# Mutating a minibinder against a SAF domain-containing protein

The target is a SAF domain-containing protein from Pseudonocardiaceae.

Target sequence: MQLGDRESVLALARPVAVGQVLTAQDLKQVSMATDSGMDVMPASATSTVVGQPVAFSLPAGALVTRSVLGAPQIPKQGKAVAAVGLKPGQFPPDLSPGTTVAVLTTSGQGTTGTSTGSGQTSSWTAVVTGIAMRDTEQITVVSLQLSESDARALASAPSGQLSLVAIAGGGR

Starting binder sequence: MDEEELREILREMSKYFDEFKLTLEEDGAVLVLIPSPGLSSSDFWRLYRIFVEAFEDFLERRRRRRQ

Predicted starting complex, target first:
């Protein structure tokens, strides 16, 4: 049996910033297969979506899901927010807010043919709290929440390139 | 938005955060914000939005200058 039935669901017609209250102009309908596995909002729910703030910054074209609606979460005590400018290839193309990622830094790709052995891996765990992209920029701004100590380490690292790798959150 | 304007926004925001740090590299940029415990949620996200917009504008301008 094919699961190719299509339903009209809501997506963003333009970028929205965290905390922005959605209007009808912010929304568009798109058709998608119902087997996406995402908790997307149907087009029939437009009236319940308009007037709600978004909990994350989202790019145009992002699907509206229940998890992105609602008052934005303030960083918990001991946490910080980092905004990183990333190019294509520095992050998974299907990255979404709420995803747990490892933030990796390397000093210029291929700077040394040498692994320094073990123990100097710059890797931090963070949760994506927003994604912002403009059509005219080749750079995506990804917002991350991570511990205060990891944020300081990230900001002080002799970074050449950052990469995000989605991780399954198995570490709880 | 140019670098001087970004620095001014960061200076204004410094009084609302325990710490902030901007690191600029040839191929990347990182900004870290550590919020003060007394900042309300709505104030934090309002300031964050202003800052992210400024940061995005700065990155676009830097990319164009590298052409």
């Amino acid at each position: 049996m094919q699961l190719g039935d299509r339903e009209s669901v809501l997506a963003l017609a333009r970028p929205v910033a965290v905390g922005q209250v959605l209007t009808a102009q912010d929304l568009k309908q798109v058709s998608m297969a119902t087997d996406s596995g995402m908790d997307v909002m149907p087009a029939s729910a437009t009236s319940t979506v308009v007037g709600q703030p978004v909990a994350f910054s989202l790019p145009a074209g992002a699907l509206v899901t229940r998890s992105v609606l609602g008052a934005p979460q303030i960083p918990k005590q001991g946490k910080a927010v980092a905004a990183v400018g990333l190019k294509p290839g520095q992050f998974p193309p299907d990255l979404s807010p709420g995803t747990t990622v490892a933030v990796l830094t390397t000093s210029g790709q291929g700077t040394t043919g040498t692994s320094t052995g073990s123990g100097q891996t710059s890797s931090w765990t963070a949760v994506v709290t927003g994604i912002a992209m403009r059509d005219t920029e080749q750079i995506t701004v990804v917002s991350l929440q991570l511990s205060e100590s990891d944020a300081r380490a990230l900001a002080s690292a002799p970074s050449g390139q950052l990469s995000l790798v989605a991780i399954a959150g198995g570490g709880r | 938005m140019d670098e001087e304007e970004l620095r001014e926004i960061l200076r204004e925001m410094s009084k609302y955060f325990d710490e902030f740090k901007l690191t600029l590299e040839e191929d990347g940029a990182v900004l870290v914000l550590i919020p003060s415990p007394g900042l309300s949620s709505s104030d934090f996200w309002r300031l964050y939005r202003i800052f992210v917009e400024a940061f995005e504008d700065f990155l676009e301008r830097r990319r164009r200058r590298r052409q």

Every structure and binding outcome described here is computed rather than measured.

## V30N and R49S

Following V30N and R49S, how does the binder compare with the starting design, our first incumbent? It is predicted to bind worse. Before the mutations, V30 on the binder's second strand rests against target V84, and R49 on its second helix lies against target A17 and V18. Afterward, the variant cannot be placed reliably on the target, so its contacts are unknown. A polar asparagine may suit the greasy V84 poorly, but neither mutation can be singled out, and both are dropped.

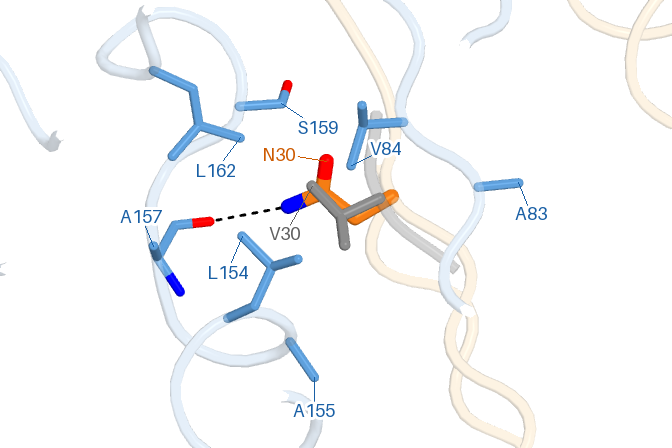
V30N is shown near target A83, V84 and A155, with the old side chain gray, the new one orange and target residues blue. The close-ups each come from a single predicted structure, whose polar contacts are dashed; some don't hold up in repeat predictions, and the text doesn't count them.

## P35I

After P35I, how well does this binder bind? Probably about as well as before. In the loop following the binder's second strand, proline and isoleucine both touch target P75, which suggests that either nonpolar side chain will do. Elsewhere, binder Y48 gains a hydrogen bond to the backbone of target A82, while binder W45 loses touch with target Q73. The incumbent stays.

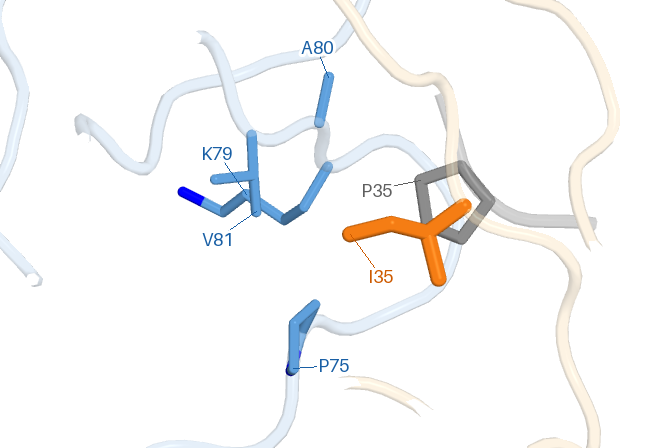
P35I is shown with target P75, K79, A80 and V81.

## S40T

If the incumbent acquires S40T, which way would binding move? Probably nowhere. This binder loop residue only grazes target I74, whether it is serine or threonine. The extra methyl group appears to find little to do, and S40 is retained.

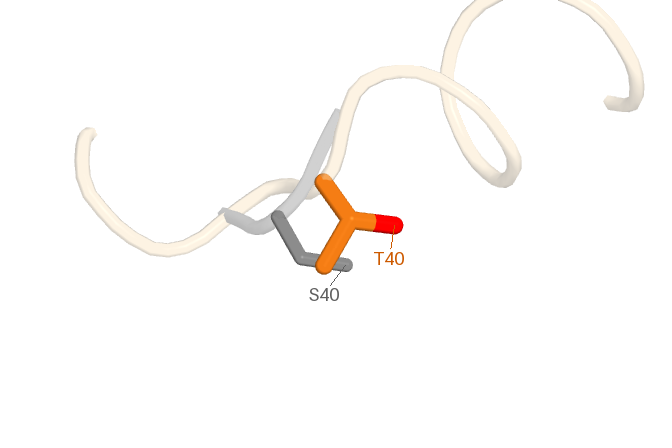
S40T is shown with no target residue close enough to be drawn.

## R49W

Will the target be bound less tightly after R49W? No, the prediction is about equally tightly. Tryptophan on the binder's second helix keeps the arginine's contacts with target A17 and V18 and also reaches target S57. That extra surface brings no clear benefit, so the site seems to need neither a positive charge nor a large ring. The mutation is not kept.

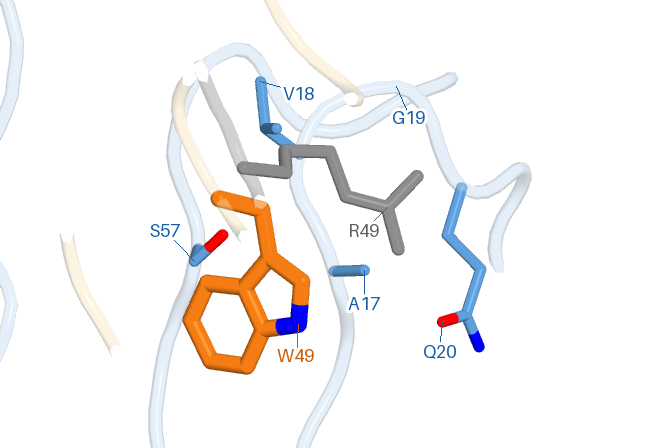
R49W is shown with target A17, V18 and S57.

## D27E and A29P

Should the variant with D27E and A29P bind worse than the incumbent? No, it is expected to bind better, and it becomes the new incumbent. Both mutations sit in the loop before the binder's second strand. D27 forms a salt bridge with target K87, whereas E27 merely brushes target G160 and Q161. P29 preserves the alanine's backbone hydrogen bond with target G85 and also nestles against that glycine.

Proline restricts the backbone and may hold the loop in a useful shape. However, a salt bridge also appears between binder D18 and target R152, and neither mutation is tested alone, so the credit belongs to the pair.

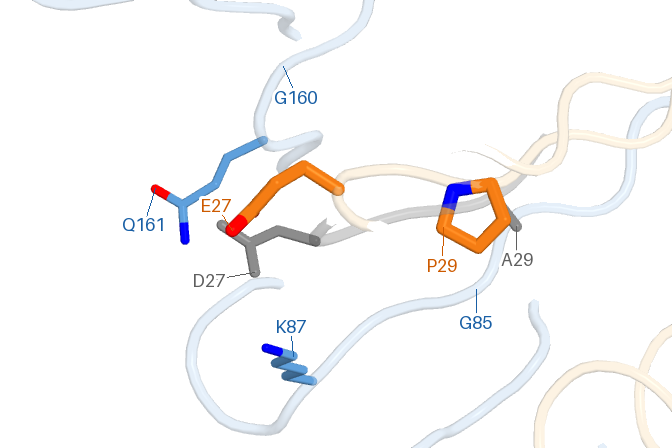
D27E and A29P are shown with target G85, K87, G160 and Q161.

## T23N

Is the T23N variant going to bind the target worse? No, the prediction is better. In the incumbent, T23 on the binder's first strand makes only glancing contact with target A155 and S159. Asparagine forms a hydrogen bond to S159, plausibly because its amide reaches farther than threonine's hydroxyl. Although binder S41 loses contact with target I74, T23N is carried forward.

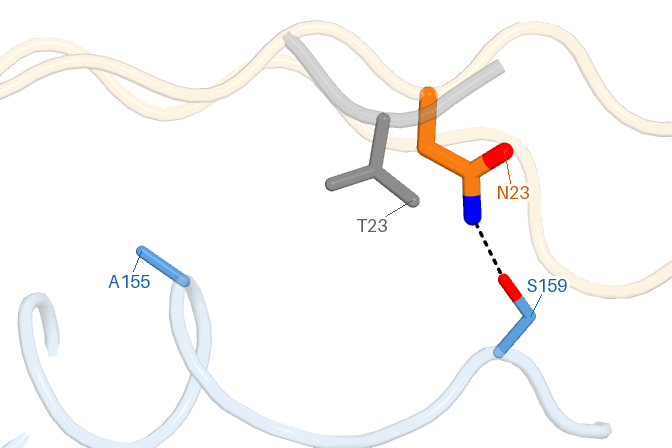
T23N is shown with target A155 and S159.

## E56F

Following E56F, how does the binder compare with the incumbent? It is predicted to bind better. E56, on the binder's second helix, touches target V141 and forms a salt bridge with target R134. Phenylalanine gives up the bridge but stays against both residues and extends to target A83 and G85.

The likely lesson is that these small, largely nonpolar strand residues offer a surface better covered by a ring than by a carboxylate. Binder N23 also gains hydrogen bonds to the backbone of target A155 and A157, while the bridge from binder D18 to target R152 disappears. This variant is the new incumbent.

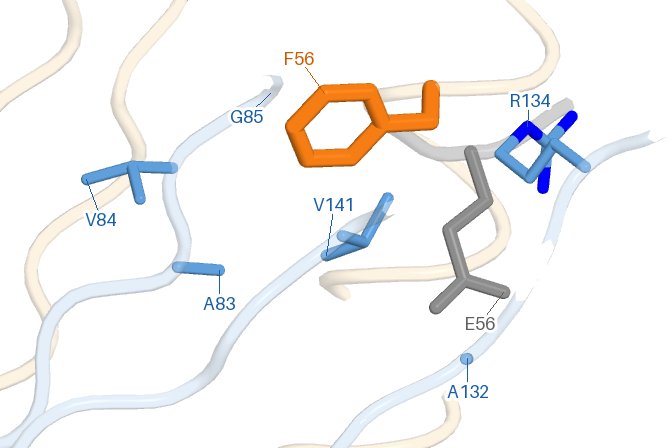
E56F is shown with target A83, G85, R134 and V141.

## V52E and R63E

After V52E and R63E, how well does this binder bind? Probably far less well than before. Both positions lie on the binder's second helix. V52 rests on target A83, whereas E52 hydrogen-bonds to target S143. R63 loses its salt bridge with target E137, and its replacement lies against target Q138. Binder F56 also loses contact with target A83 and G85.

Placing a charge beside a nonpolar patch could be costly, as could reversing one near an acidic loop. This variant cannot separate the two, and both are discarded.

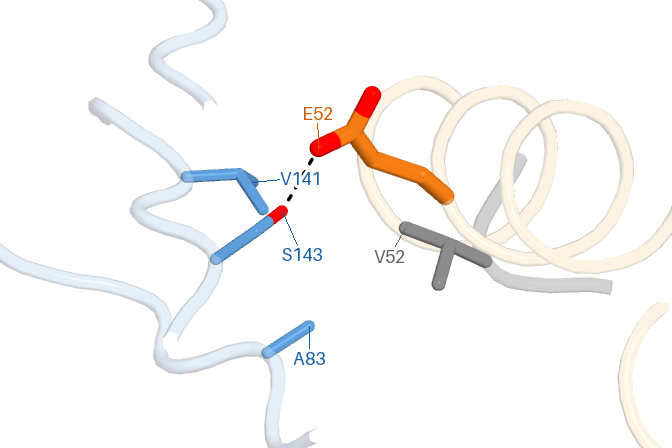
V52E is shown with target A83, V141 and S143.

## S14A and L33V

If the incumbent acquires S14A and L33V, which way would binding move? Most likely it stays flat. Position 14, on the binder's first helix, has no lasting target contact as serine or alanine. Position 33, on its second strand, makes a backbone hydrogen bond with target V81 as either leucine or valine. Such bonds need no particular side chain, which may explain the tolerance. Neither mutation is adopted.

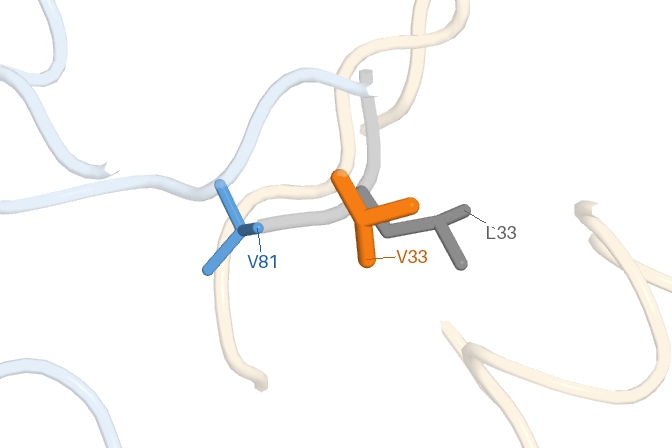
L33V is shown with target V81.

## V52E

Will the target be bound less tightly after V52E alone? No, it is modelled as about equally tight. The binder's glutamate trades valine's contact with target A83 for one with target V141, while binder Y48 picks up contact with A83. The earlier large drop therefore seems to come from R63E or from the combination. The incumbent keeps V52.

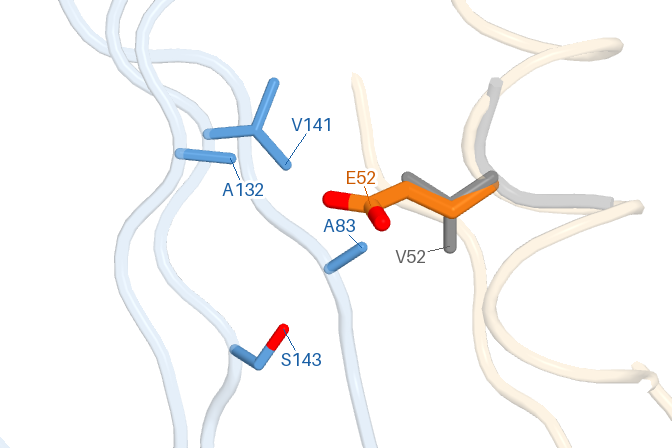
V52E is shown with target A83, A132, V141 and S143.

## L33V

Should L33V on its own make binding worse? No, it is expected to be about the same. The backbone bond to target V81 again survives. On either side, binder V32 gains contact with target A155 and binder I34 loses contact with target A80, with no evident net effect. L33 stays.

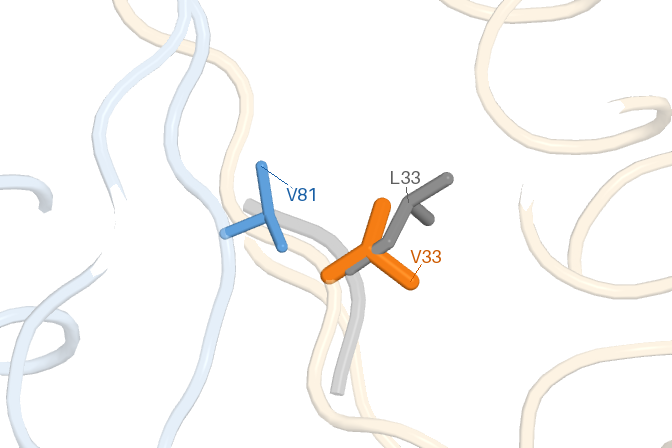
L33V is shown on its own with target V81.

## K21I and L33V

Is the variant with K21I and L33V going to bind worse? No, about equally, by prediction. On the binder's first strand, K21 touches target A155, and isoleucine adds contact with target R152. V33 keeps the backbone bond to target V81. Since L33V alone changes little, position 21 appears to accept either lysine's long carbon chain or a branched hydrocarbon. The incumbent is unchanged.

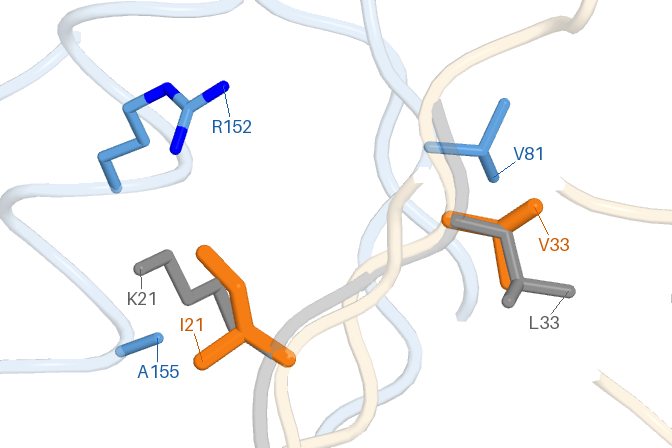
K21I and L33V are shown with target V81, R152 and A155.

## E19F and S41T

Following E19F and S41T, how does the binder compare with the incumbent? It is predicted to bind far worse. The binder's loop residue E19 forms a salt bridge with target R152, while phenylalanine finds no stable partner. On the second helix, S41 touches target I74 and hydrogen-bonds to the backbone of target P72. Threonine lies against target P72, Q73 and I74 but lacks that bond.

Binder N23 also loses its bonds to the backbone of target A155 and A157. Lost polar pairings are a plausible cause, though the blame cannot be divided between the mutations. Both are rejected.

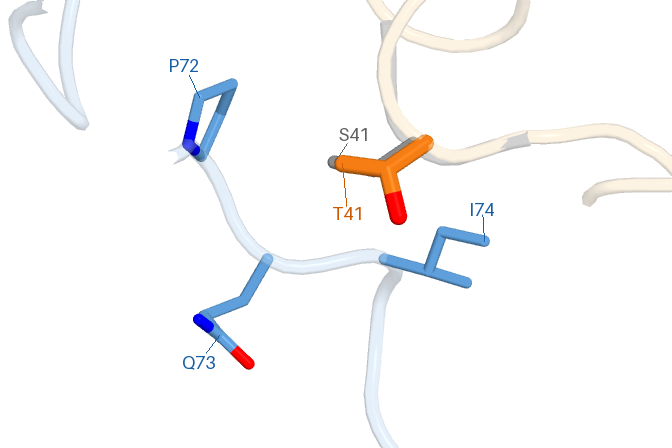
S41T is shown with target P72, Q73 and I74.

## D57E

After D57E, how well does this binder bind? Probably about as well as before. D57 on the binder's second helix forms a salt bridge with target R134, which the longer glutamate only skims. Preserving a charge thus need not preserve its pairing, although this bridge seems dispensable. D57 remains.

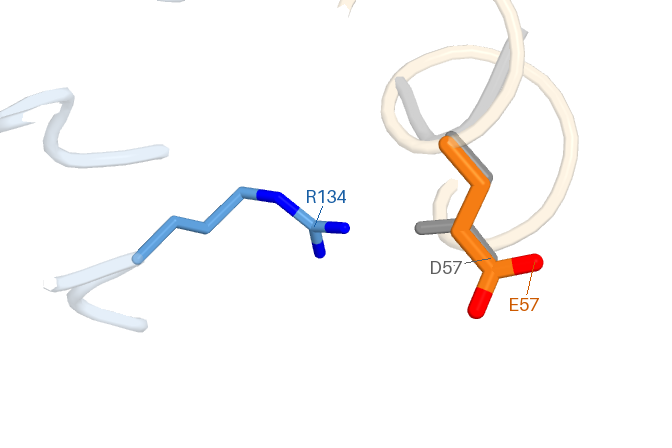
D57E is shown with target R134.

## E60I

If the incumbent acquires E60I, which way would binding move? Probably neither up nor down. E60, on the binder's second helix, forms a salt bridge with target R134 and a hydrogen bond with target T136, but also sits close to the like charge of target E137. Isoleucine simply leans on R134 and E137. Losing the repulsion may offset losing the favorable bonds. The mutation is not taken up.

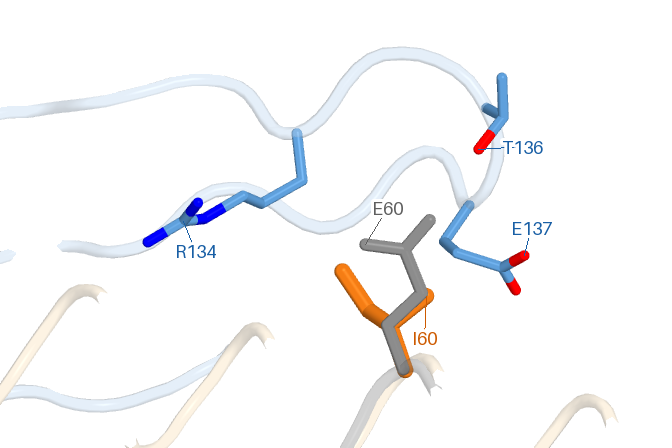
E60I is shown with target R134, T136 and E137.

## R49N

Will the target be bound less tightly after R49N? No, it is computed to be held about as tightly. Binder R49 now has only slight contact with target A17, while asparagine hydrogen-bonds to the backbone of target V18. The new bond brings no clear gain, perhaps because water serves as well at this site. R49 stays.

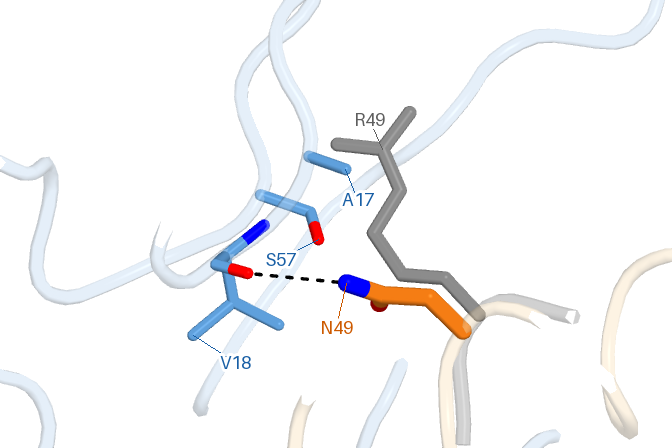
R49N is shown with target A17, V18 and S57.

## Y48F and R63E

Should the variant with Y48F and R63E bind worse than the incumbent? Yes, it is expected to. On the binder's second helix, F48 keeps tyrosine's contacts with target V81 and S143 but has no hydroxyl to bond with S143. E63 loses the arginine's salt bridge with target E137, forms another with target K87, and touches target Q138 and I139.

Both variants containing R63E fare worse, which casts suspicion on it, but it is never tested alone and the missing hydroxyl may also matter. Neither mutation is kept.

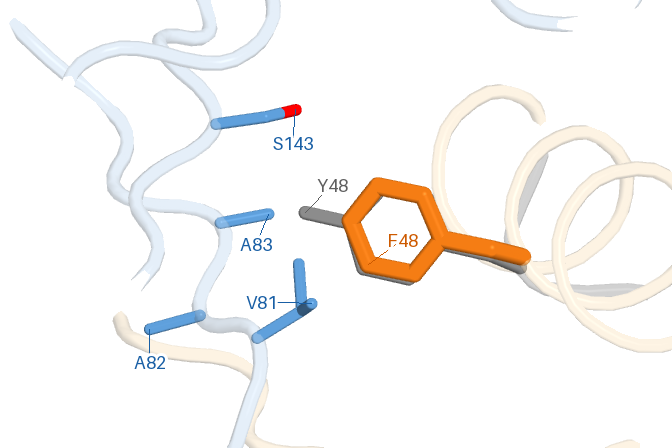
Y48F is shown with target V81, A82, A83 and S143.

## F44H and E60A

Is the variant with F44H and E60A going to bind worse? No, it is predicted to bind better, and it replaces the incumbent. Both mutations are on the binder's second helix. F44 touches target I74, P75 and V81, while histidine keeps only P75. A60 retains contact with target E137 and sheds the charge repulsion, along with the bonds to target R134 and T136. Binder L33 also loses its backbone bond with target V81.

The contacts do not readily explain the gain. Relief of repulsion may help, but E60I removes the same charge without benefit, so alanine's small size, the histidine or their combination may be responsible.

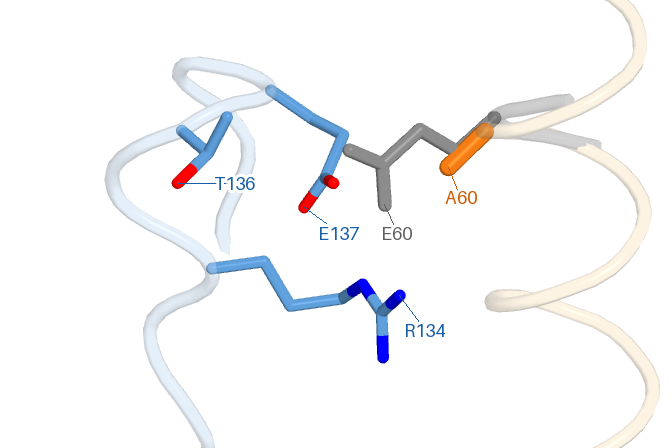
E60A is shown with target R134, T136 and E137.

## The resulting design

The best design overall carries T23N, D27E, A29P, F44H, E56F and E60A. It is predicted to bind far better than the starting design, and its interface is modelled with confidence.

Final binder sequence: MDEEELREILREMSKYFDEFKLNLEEEGPVLVLIPSPGLSSSDHWRLYRIFVEAFFDFLARRRRRRQ

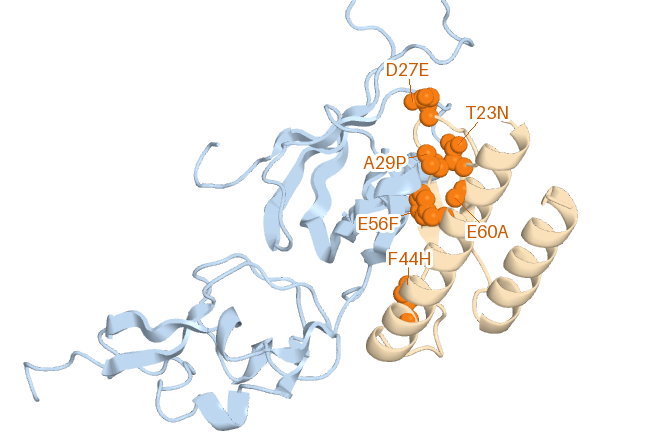
The final complex is shown with the target pale blue, the binder pale orange and the side chains that differ from the start as orange spheres.

## What this target wants from a binder

The predictions favor a binder that pairs with the target's exposed strand and covers the neighboring nonpolar surface. Binder P29 and L31 make backbone hydrogen bonds with target G85 and A83, while the small hydrophobic V30 and V32 lie against target A82, V84, A151 and A155. The second helix supplies aromatic side chains: binder W45 against target V18, P72, I74 and V81; Y48 against target V81 to A83, with a hydrogen bond to S143; and F56 across target G85, R134, I139 and V141.

The clearest single gains in predicted binding come from phenylalanine at binder position 56 and asparagine at 23, although N23's hydrogen bonds are no longer evident in the final model. E27 with P29, and H44 with A60, are supported only as pairs.

Around this core, the predictions favor complementary charges, with binder E19 by target R152, E27 by target K87 in the final model, and R63 by target E137. Not every salt bridge matters, since those from binder positions 56, 57 and 60 can each be given up. Binder positions 21, 33, 35, 40, 49 and 52 show room for substitution.

The changes to avoid are those found in pairs predicted to weaken binding, though none is convicted alone: an acid at binder position 63, removal of Y48's hydroxyl, E19F with S41T, and V30N with R49S. Because position 49 accepts both tryptophan and asparagine, keeping position 30 hydrophobic looks the more important precaution in that last pair.